A binder to this site on the HIRAN domain-containing protein from Azospirillum argentinense faces a mixed chemical problem. The surface is mostly beta sheet, with leucines and aromatic rings set among charged and polar groups. Covering hydrocarbon is generally favorable, but each polar group covered along with it loses water and needs a new partner.

The target sequence is: MFEFAILAWKIDYSFTSNPGRFARGPYEEYQHLEVITRLVRPVRHAGKTVTVVLLGKRGTDAILNAPERSADTAPHVGTLTMRGEHRQYLGALPATAVWGLVAALGADKVRAITMNGTALSRGSASIHWISFTDALEPDEDPA

The starting binder is a nanobody, numbered sequentially along its chain: EVQLVESGGGVVQPGGSLRLSCVASRINIANNVMAWYRQTPGNQRDWLATILIRRPPEYADSVKGRFTVSRDNAKNTVYLQMNSLRPEDTALYYCRDEINAYWGQGTLVTVSS

The predicted pose of the binder on its target:
């Protein structure tokens, strides 16, 4: 279990033409939400700054229906890297979820992130679920 | 639906090089976030590298300096250039569309004498 306190955030948005022959039509959009956090748990990594990068674009609702190649593994949600100065989570969400998070962050209603997945191996972990909440557990917050 | 086809795997001696390709359809890779992973028997897939939109690519410590990701937008193809290969690089290599959550089928790389 990884738990993070949110320090700051920013959103980058782009809208672009797509002249290619690909099925997604003539236009694309891209959301790049960065949430600057301080890791709170596990305690051995506490205090480290981690950037949580959340990606979205129109049509990312397909992520909810993406086929899984192996029934014996949990679906991959994103990758957490904890190495030197490169401390980052990167994952995608449906585009509507990213905009909802931006609104909640702007209203100061999301202040914490929690994640779970594999153990860190060579500095990286495969994350299987991610959660955004108003606060961490009161008995787990430092006084 | 998105399709990703990896190729370029094979048998190579330690210290050798290979270039893997991931050909994409039904997405424009120029405006997408693509990544490479590998899997050894009995283990979960390990992240190796990510090519981002208008940002520097990112690498796992285990491959930084030896592996390079790139893309060719005209061919809608992402590459993984693997240099200074070691026996521990033996694995099934996958590309992934990080936004749409699609995996390729994998291409096998074997590093042995």

All structures and binding outcomes here come from computational prediction, and none is measured.

The first variant puts glycine in place of Asn31 in CDR1, the binder's first recognition loop. The asparagine hydrogen bonds to target Glu28, and its backbone to Lys57. The variant ranks far worse than the start. It has no reliable placement, possibly because glycine both removes a polar side chain and loosens the loop.

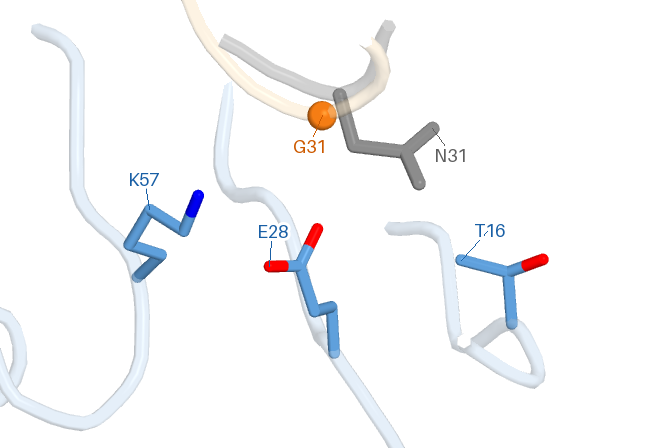
Glycine in place of Asn31, laid onto the earlier pose near target Thr16, Glu28 and Lys57, with the old side chain gray, the new residue orange and the target blue. Each close-up shows one of several predicted models, with close polar atoms joined by dashes; a bond that most other predictions lack is treated as absent in the text.

In CDR2, consider histidine in place of Arg55, which forms a salt bridge with target Asp12 and both packs against and hydrogen bonds to His32. This variant is inferior by the score. Only the His32 packing survives, suggesting that a short, mostly neutral histidine cannot supply arginine's reach and charge.

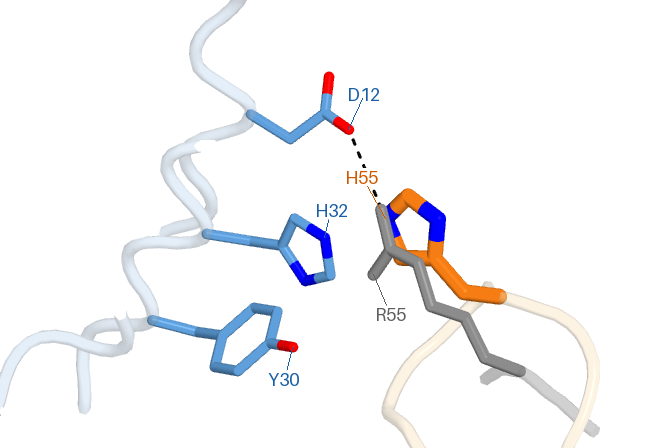
Histidine in place of Arg55, beside target Asp12, Tyr30 and His32.

Next come leucine in place of Ile27, serine in place of Ile53 and proline in place of Arg96. Ile27 grazes target Phe22 and Arg24, Ile53 rests on target Tyr30, and Arg96, in CDR3, lies against target His76. The variant ranks far worse. No dependable complex emerges; lost packing or proline's backbone constraint could be responsible.

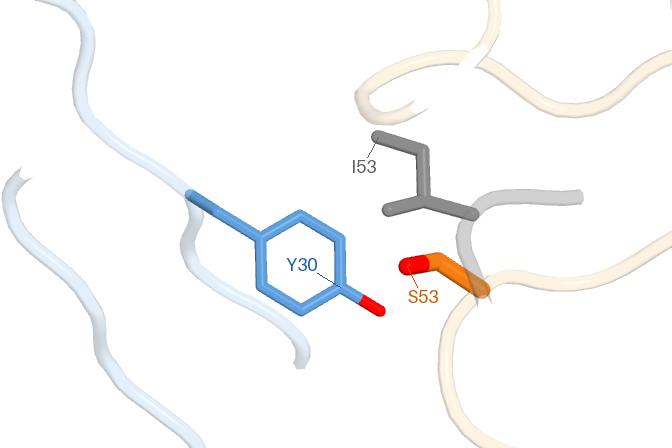
Serine in place of Ile53, near target Tyr30.

Another variant has aspartate in place of Asn31, tyrosine in place of Asn32 and arginine in place of Ile53. The original residues respectively bond to target Glu28 and Lys57, brush Lys57, and cover Tyr30. It is far inferior by the score. Its placement is uncertain, so repulsion between the aspartate and target Glu28 is only one possible cause.

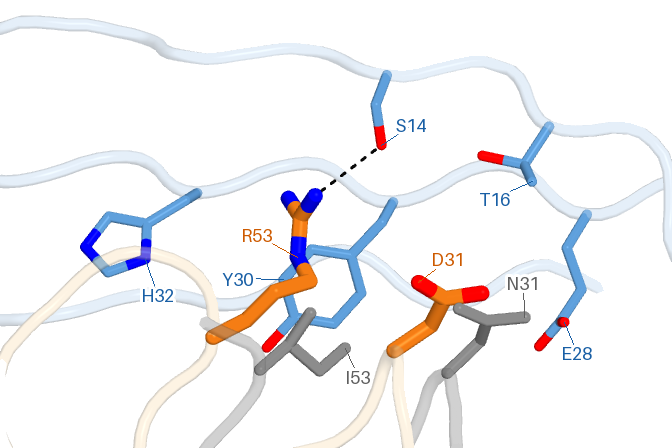
Aspartate in place of Asn31 and arginine in place of Ile53, near target Glu28, Tyr30 and His32.

Now take tyrosine in place of Leu52, a CDR2 residue that scarcely reaches target Leu90. The variant ranks better and replaces the start as the running best. Tyrosine packs against target His32 and hydrogen bonds to Gln88, so its larger ring probably fills space over the sheet that leucine leaves open.

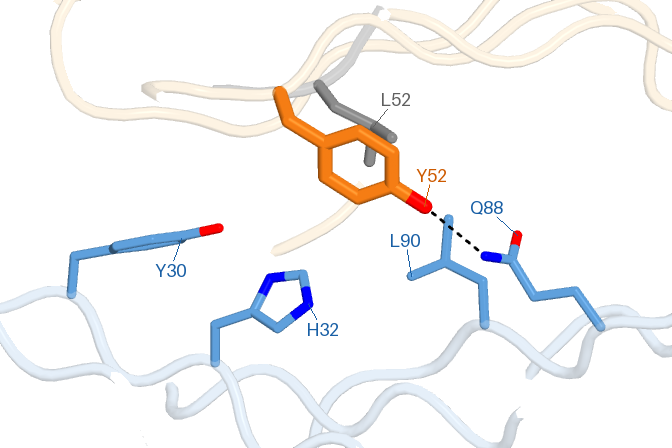
Tyrosine in place of Leu52, among target Tyr30, His32, Gln88 and Leu90.

Onto this design go serine in place of Arg26, glutamate in place of Thr50 and aspartate in place of Tyr59. The old contacts are light: target Phe22 through Arg24, Leu90 and His86, respectively. The result ranks far worse. The binder cannot be placed with confidence, though a charge forced next to target Leu90 is a plausible cost.

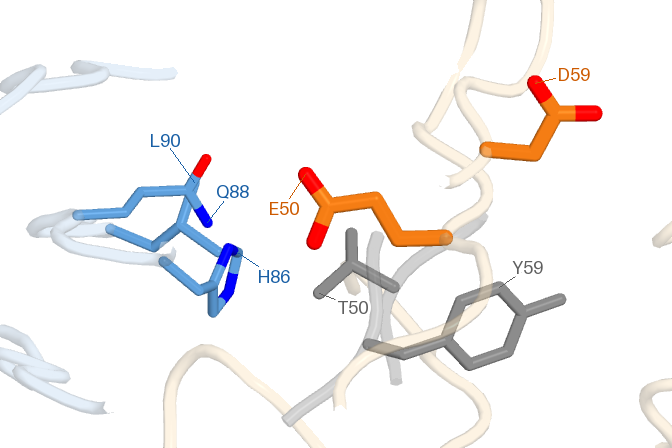
Glutamate in place of Thr50 and aspartate in place of Tyr59, near target His86, Gln88 and Leu90.

The next variant pairs isoleucine in place of Arg26, which skims the target loop around Ala23, with aspartate in place of Val33, which sits on target Tyr30 and Leu55. It is inferior by the score. Ile26 gains packing and a backbone hydrogen bond with target Ala23, and Asp33 keeps valine's partners while bonding to Tyr30. Elsewhere, the bonds from binder Ile27 to target Phe22 and binder Tyr37 to target Thr79 disappear. Burying a carboxylate beside leucine may cost more than the new bonds return.

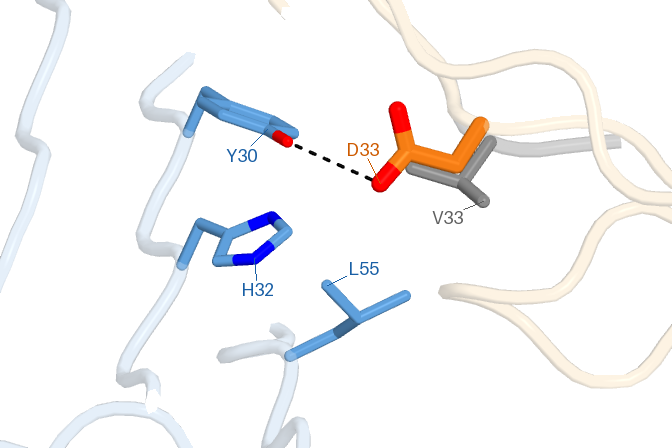
Aspartate in place of Val33, beside target Tyr30, His32 and Leu55.

Consider aspartate in place of Glu58 with arginine in place of Ile99. Glu58 contacts target His86 and Gln88, while Ile99 nestles among target Tyr30, Leu55 and Lys57. The variant ranks worse. Asp58 keeps the same partners, and Arg99 gains a salt bridge to target Glu28 and bonds to the backbone of Glu29 and Gly56. It gives up Tyr30 and Leu55, however, which suggests that nonpolar packing is worth more here.

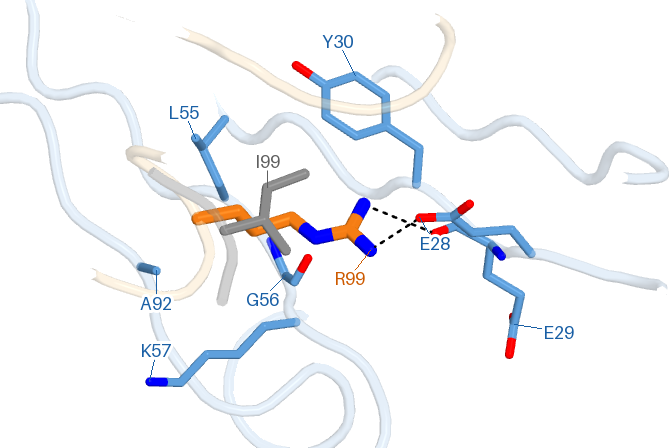
Arginine in place of Ile99, among target Glu28, Tyr30, Leu55 and Lys57.

Within CDR3, take valine in place of Glu98, which lies against target Leu90, and asparagine in place of Ala101, which just reaches target Lys57 and Ala66. This variant is far superior by the score and becomes the running best. Val98 packs against target Leu55, Leu90 and Gly91, and Asn101 hydrogen bonds to the backbone of target His76, although binder Asp46 loses its salt bridge to target Arg122. Exchanging charge for hydrocarbon over the leucines probably helps, but the two mutations' effects cannot be separated.

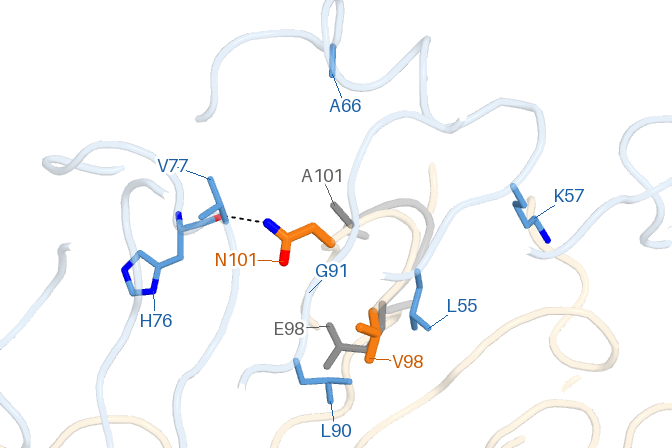
Valine in place of Glu98 and asparagine in place of Ala101, with target Leu55, His76, Leu90 and Gly91.

Back in CDR2 come phenylalanine in place of Tyr52 and tyrosine in place of Arg55. Both old residues touch target His32, and the arginine now bridges to target Asp12 and Glu34, despite nearby Lys10. The variant ranks far worse. Phe52 contacts target His32 and Leu90, while Tyr55 rests on His32 and hydrogen bonds to Asp12. The lost salt bridges are the likeliest cause, in line with the earlier histidine mutation.

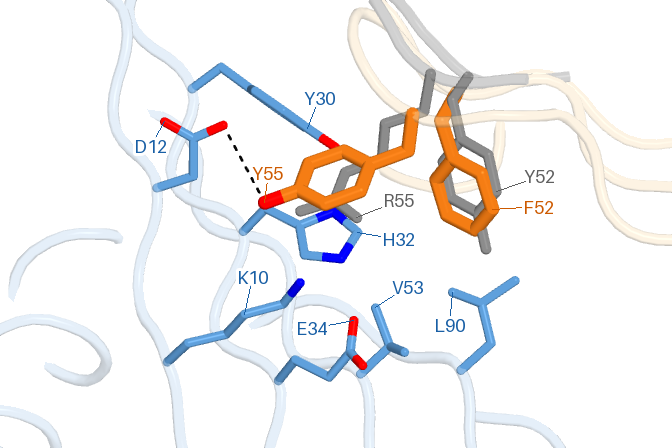
Phenylalanine in place of Tyr52 and tyrosine in place of Arg55, with target Asp12, His32, Glu34 and Leu90.

A related variant has threonine in place of Tyr52, serine in place of Arg55 and histidine in place of Ile99. The old side chains together engage target His32, the Asp12 and Glu34 pair, and the patch around Leu55. It is far inferior by the score. No trustworthy arrangement is found, perhaps because ring packing, charge pairing and nonpolar contact are disturbed together.

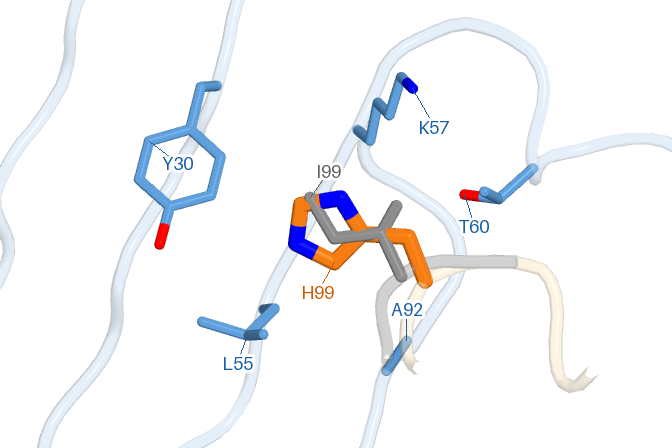
Histidine in place of Ile99, near target Tyr30, Leu55 and Lys57.

Next are aspartate in place of Asn28, serine in place of Asn31 and leucine in place of Tyr102. Both asparagines bond to target Asn18; the first also touches Phe22, the second Glu28 and Lys57. Binder Tyr102 grazes target Arg69. The variant ranks better, and all three mutations join the running best. Asp28 packs against target Gly20 and Phe22 and bonds to the backbone of Arg21 and Phe22, despite lying near target Glu28. Ser31 bonds to target Lys57 through both backbone and side chain, while Leu102 has no lasting contact. A closer CDR1 fit may explain the gain, though no mutation is isolated.

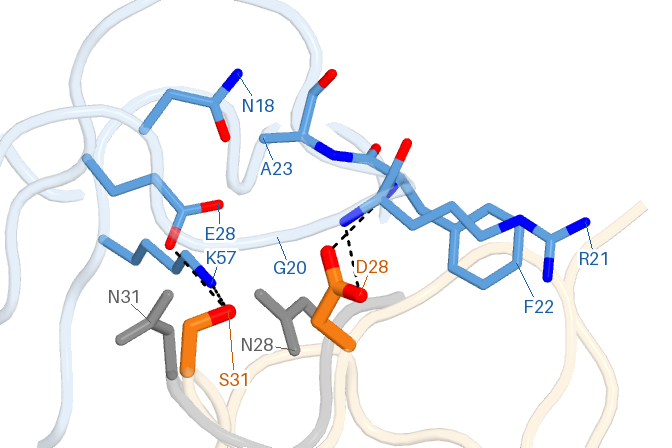
Aspartate in place of Asn28 and serine in place of Asn31, with target Gly20, Arg21, Phe22, Glu28 and Lys57.

Now put lysine in place of Asn101, the hydrogen bond partner of the target His76 backbone. The variant is inferior by the score. Lysine bonds instead to the backbone of target Val77 and Ala92, and binder Arg96 loses its bond to the target Leu90 backbone. The longer, charged side chain may unsettle CDR3.

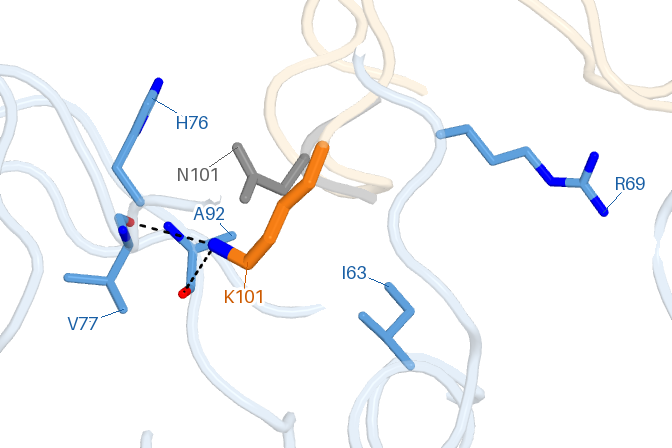
Lysine in place of Asn101, near target His76, Val77 and Ala92.

Another variant combines leucine in place of Ile27, glutamate in place of Asp28 and histidine in place of Arg96. The old residues respectively brush target Phe22, grip the loop from Gly20 to Phe22, and bond to the Leu90 backbone. It ranks worse. The leucine changes little, the glutamate keeps target Gly20 and Arg21 but loses Phe22, and the histidine makes no stable contact. Either loss could matter.

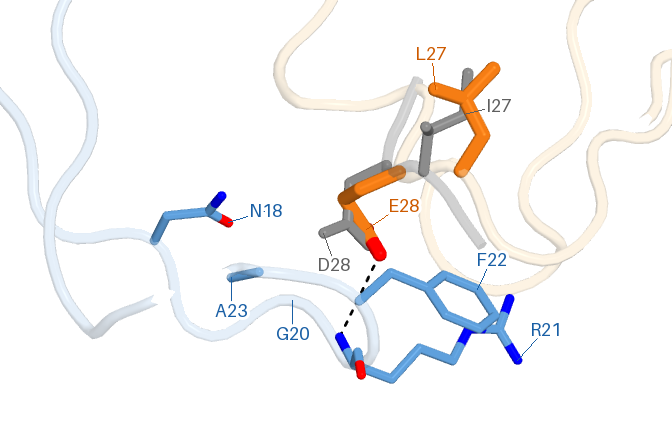
Leucine in place of Ile27 and glutamate in place of Asp28, beside target Gly20, Arg21 and Phe22.

Consider valine in place of Thr50, tryptophan in place of Tyr52 and lysine in place of Arg54. Thr50 lightly touches target Gln88 and Leu90, Tyr52 rests on target His32, and Arg54 has no steady partner. The variant ranks about the same, so the running best stands. Val50 meets target Leu90, Trp52 spans target His32, Val53 and Leu90, and Lys54 stays free. Binder Trp47 loses contact with target Gln88, which may offset the added packing.

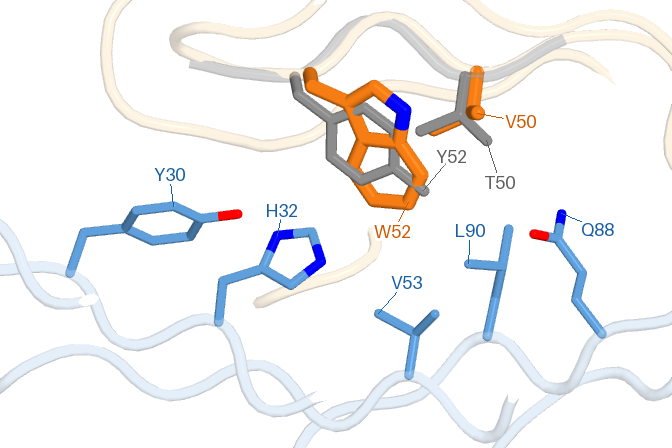
Valine in place of Thr50 and tryptophan in place of Tyr52, with target His32, Val53, Gln88 and Leu90.

Then take asparagine in place of Ala35, which grazes target Leu90, and tyrosine in place of Arg96, which bonds to that leucine's backbone. The variant is far inferior by the score. Asn35 adds no contact, and Tyr96 instead packs against and bonds to target His76. Several framework contacts vanish, including the packing of binder Tyr37 on target Thr79, so the bulkier pair may shift how the binder sits.

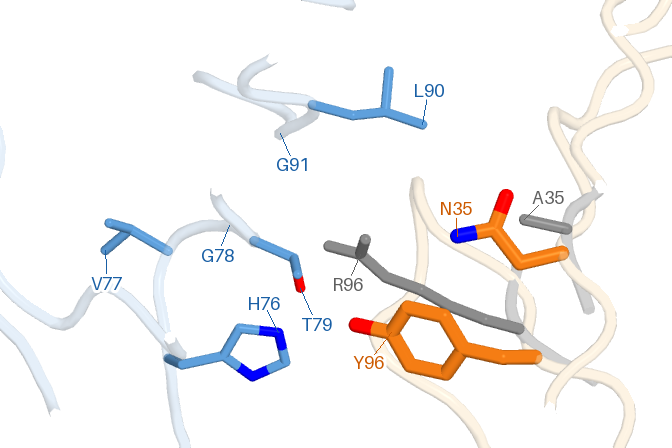
Asparagine in place of Ala35 and tyrosine in place of Arg96, near target His76, Thr79 and Leu90.

A single mutation, glutamine in place of Arg96, alters the same partner of the target Leu90 backbone. It ranks worse. Gln96 has no persistent contact; binder Gln44 gains hydrogen bonds around target Thr118 and Ser124, while binder Asn43 loses its bond to target Ser121. Arginine's reach and hydrogen bond donors probably matter, consistent with every variant that replaces it.

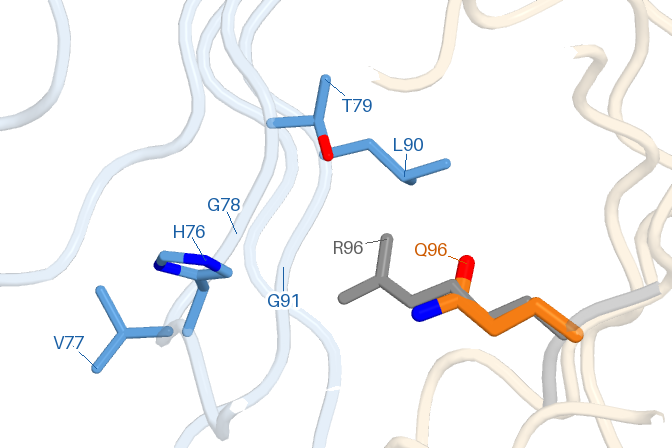
Glutamine in place of Arg96, near target His76, Thr79, Leu90 and Gly91.

The best design overall ranks far better than the start and has a confidently predicted interface. It carries the new residues Asp28, Ser31, Tyr52, Val98, Asn101 and Leu102.

Its sequence is: EVQLVESGGGVVQPGGSLRLSCVASRIDIASNVMAWYRQTPGNQRDWLATIYIRRPPEYADSVKGRFTVSRDNAKNTVYLQMNSLRPEDTALYYCRDVINNLWGQGTLVTVSS

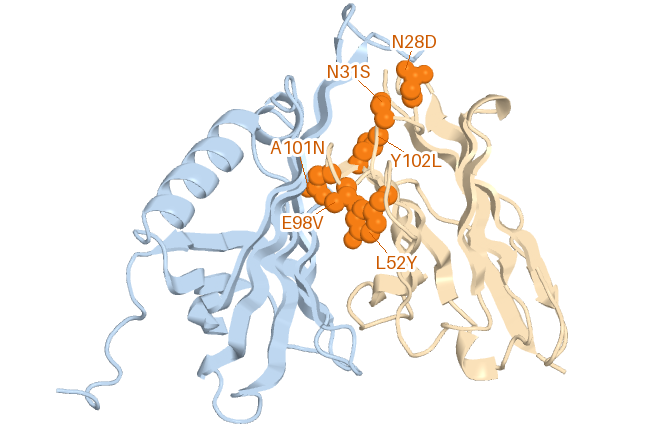
The whole final complex, with the target pale blue, the binder pale orange and side chains that differ from the start as orange spheres.

The predictions favor a binder with a nonpolar center: Val33, Ile53, Val98 and Ile99 over the target patch formed by Tyr30, Leu55 and Leu90, with an aromatic ring at binder position 52 against target His32. Around this center they favor long, basic side chains, Arg55 for target Asp12 and Glu34 and Arg96 for the target Leu90 backbone. Short polar residues complete the preferred fit, with Asp28 at the target's Arg21 and Phe22 backbone, Ser31 at target Lys57 and Asn101 at the target His76 backbone. The framework also takes part, through Tyr37, Asp46, Trp47 and Trp103 among others, although no variant tests these positions.

For predicted binding, the changes to avoid are glycine at binder position 31, lysine at 101 and replacement of Arg55 or Arg96. Charge in the nonpolar center also appears unfavorable, even where it adds hydrogen bonds or a salt bridge, though that inference rests on variants with several mutations.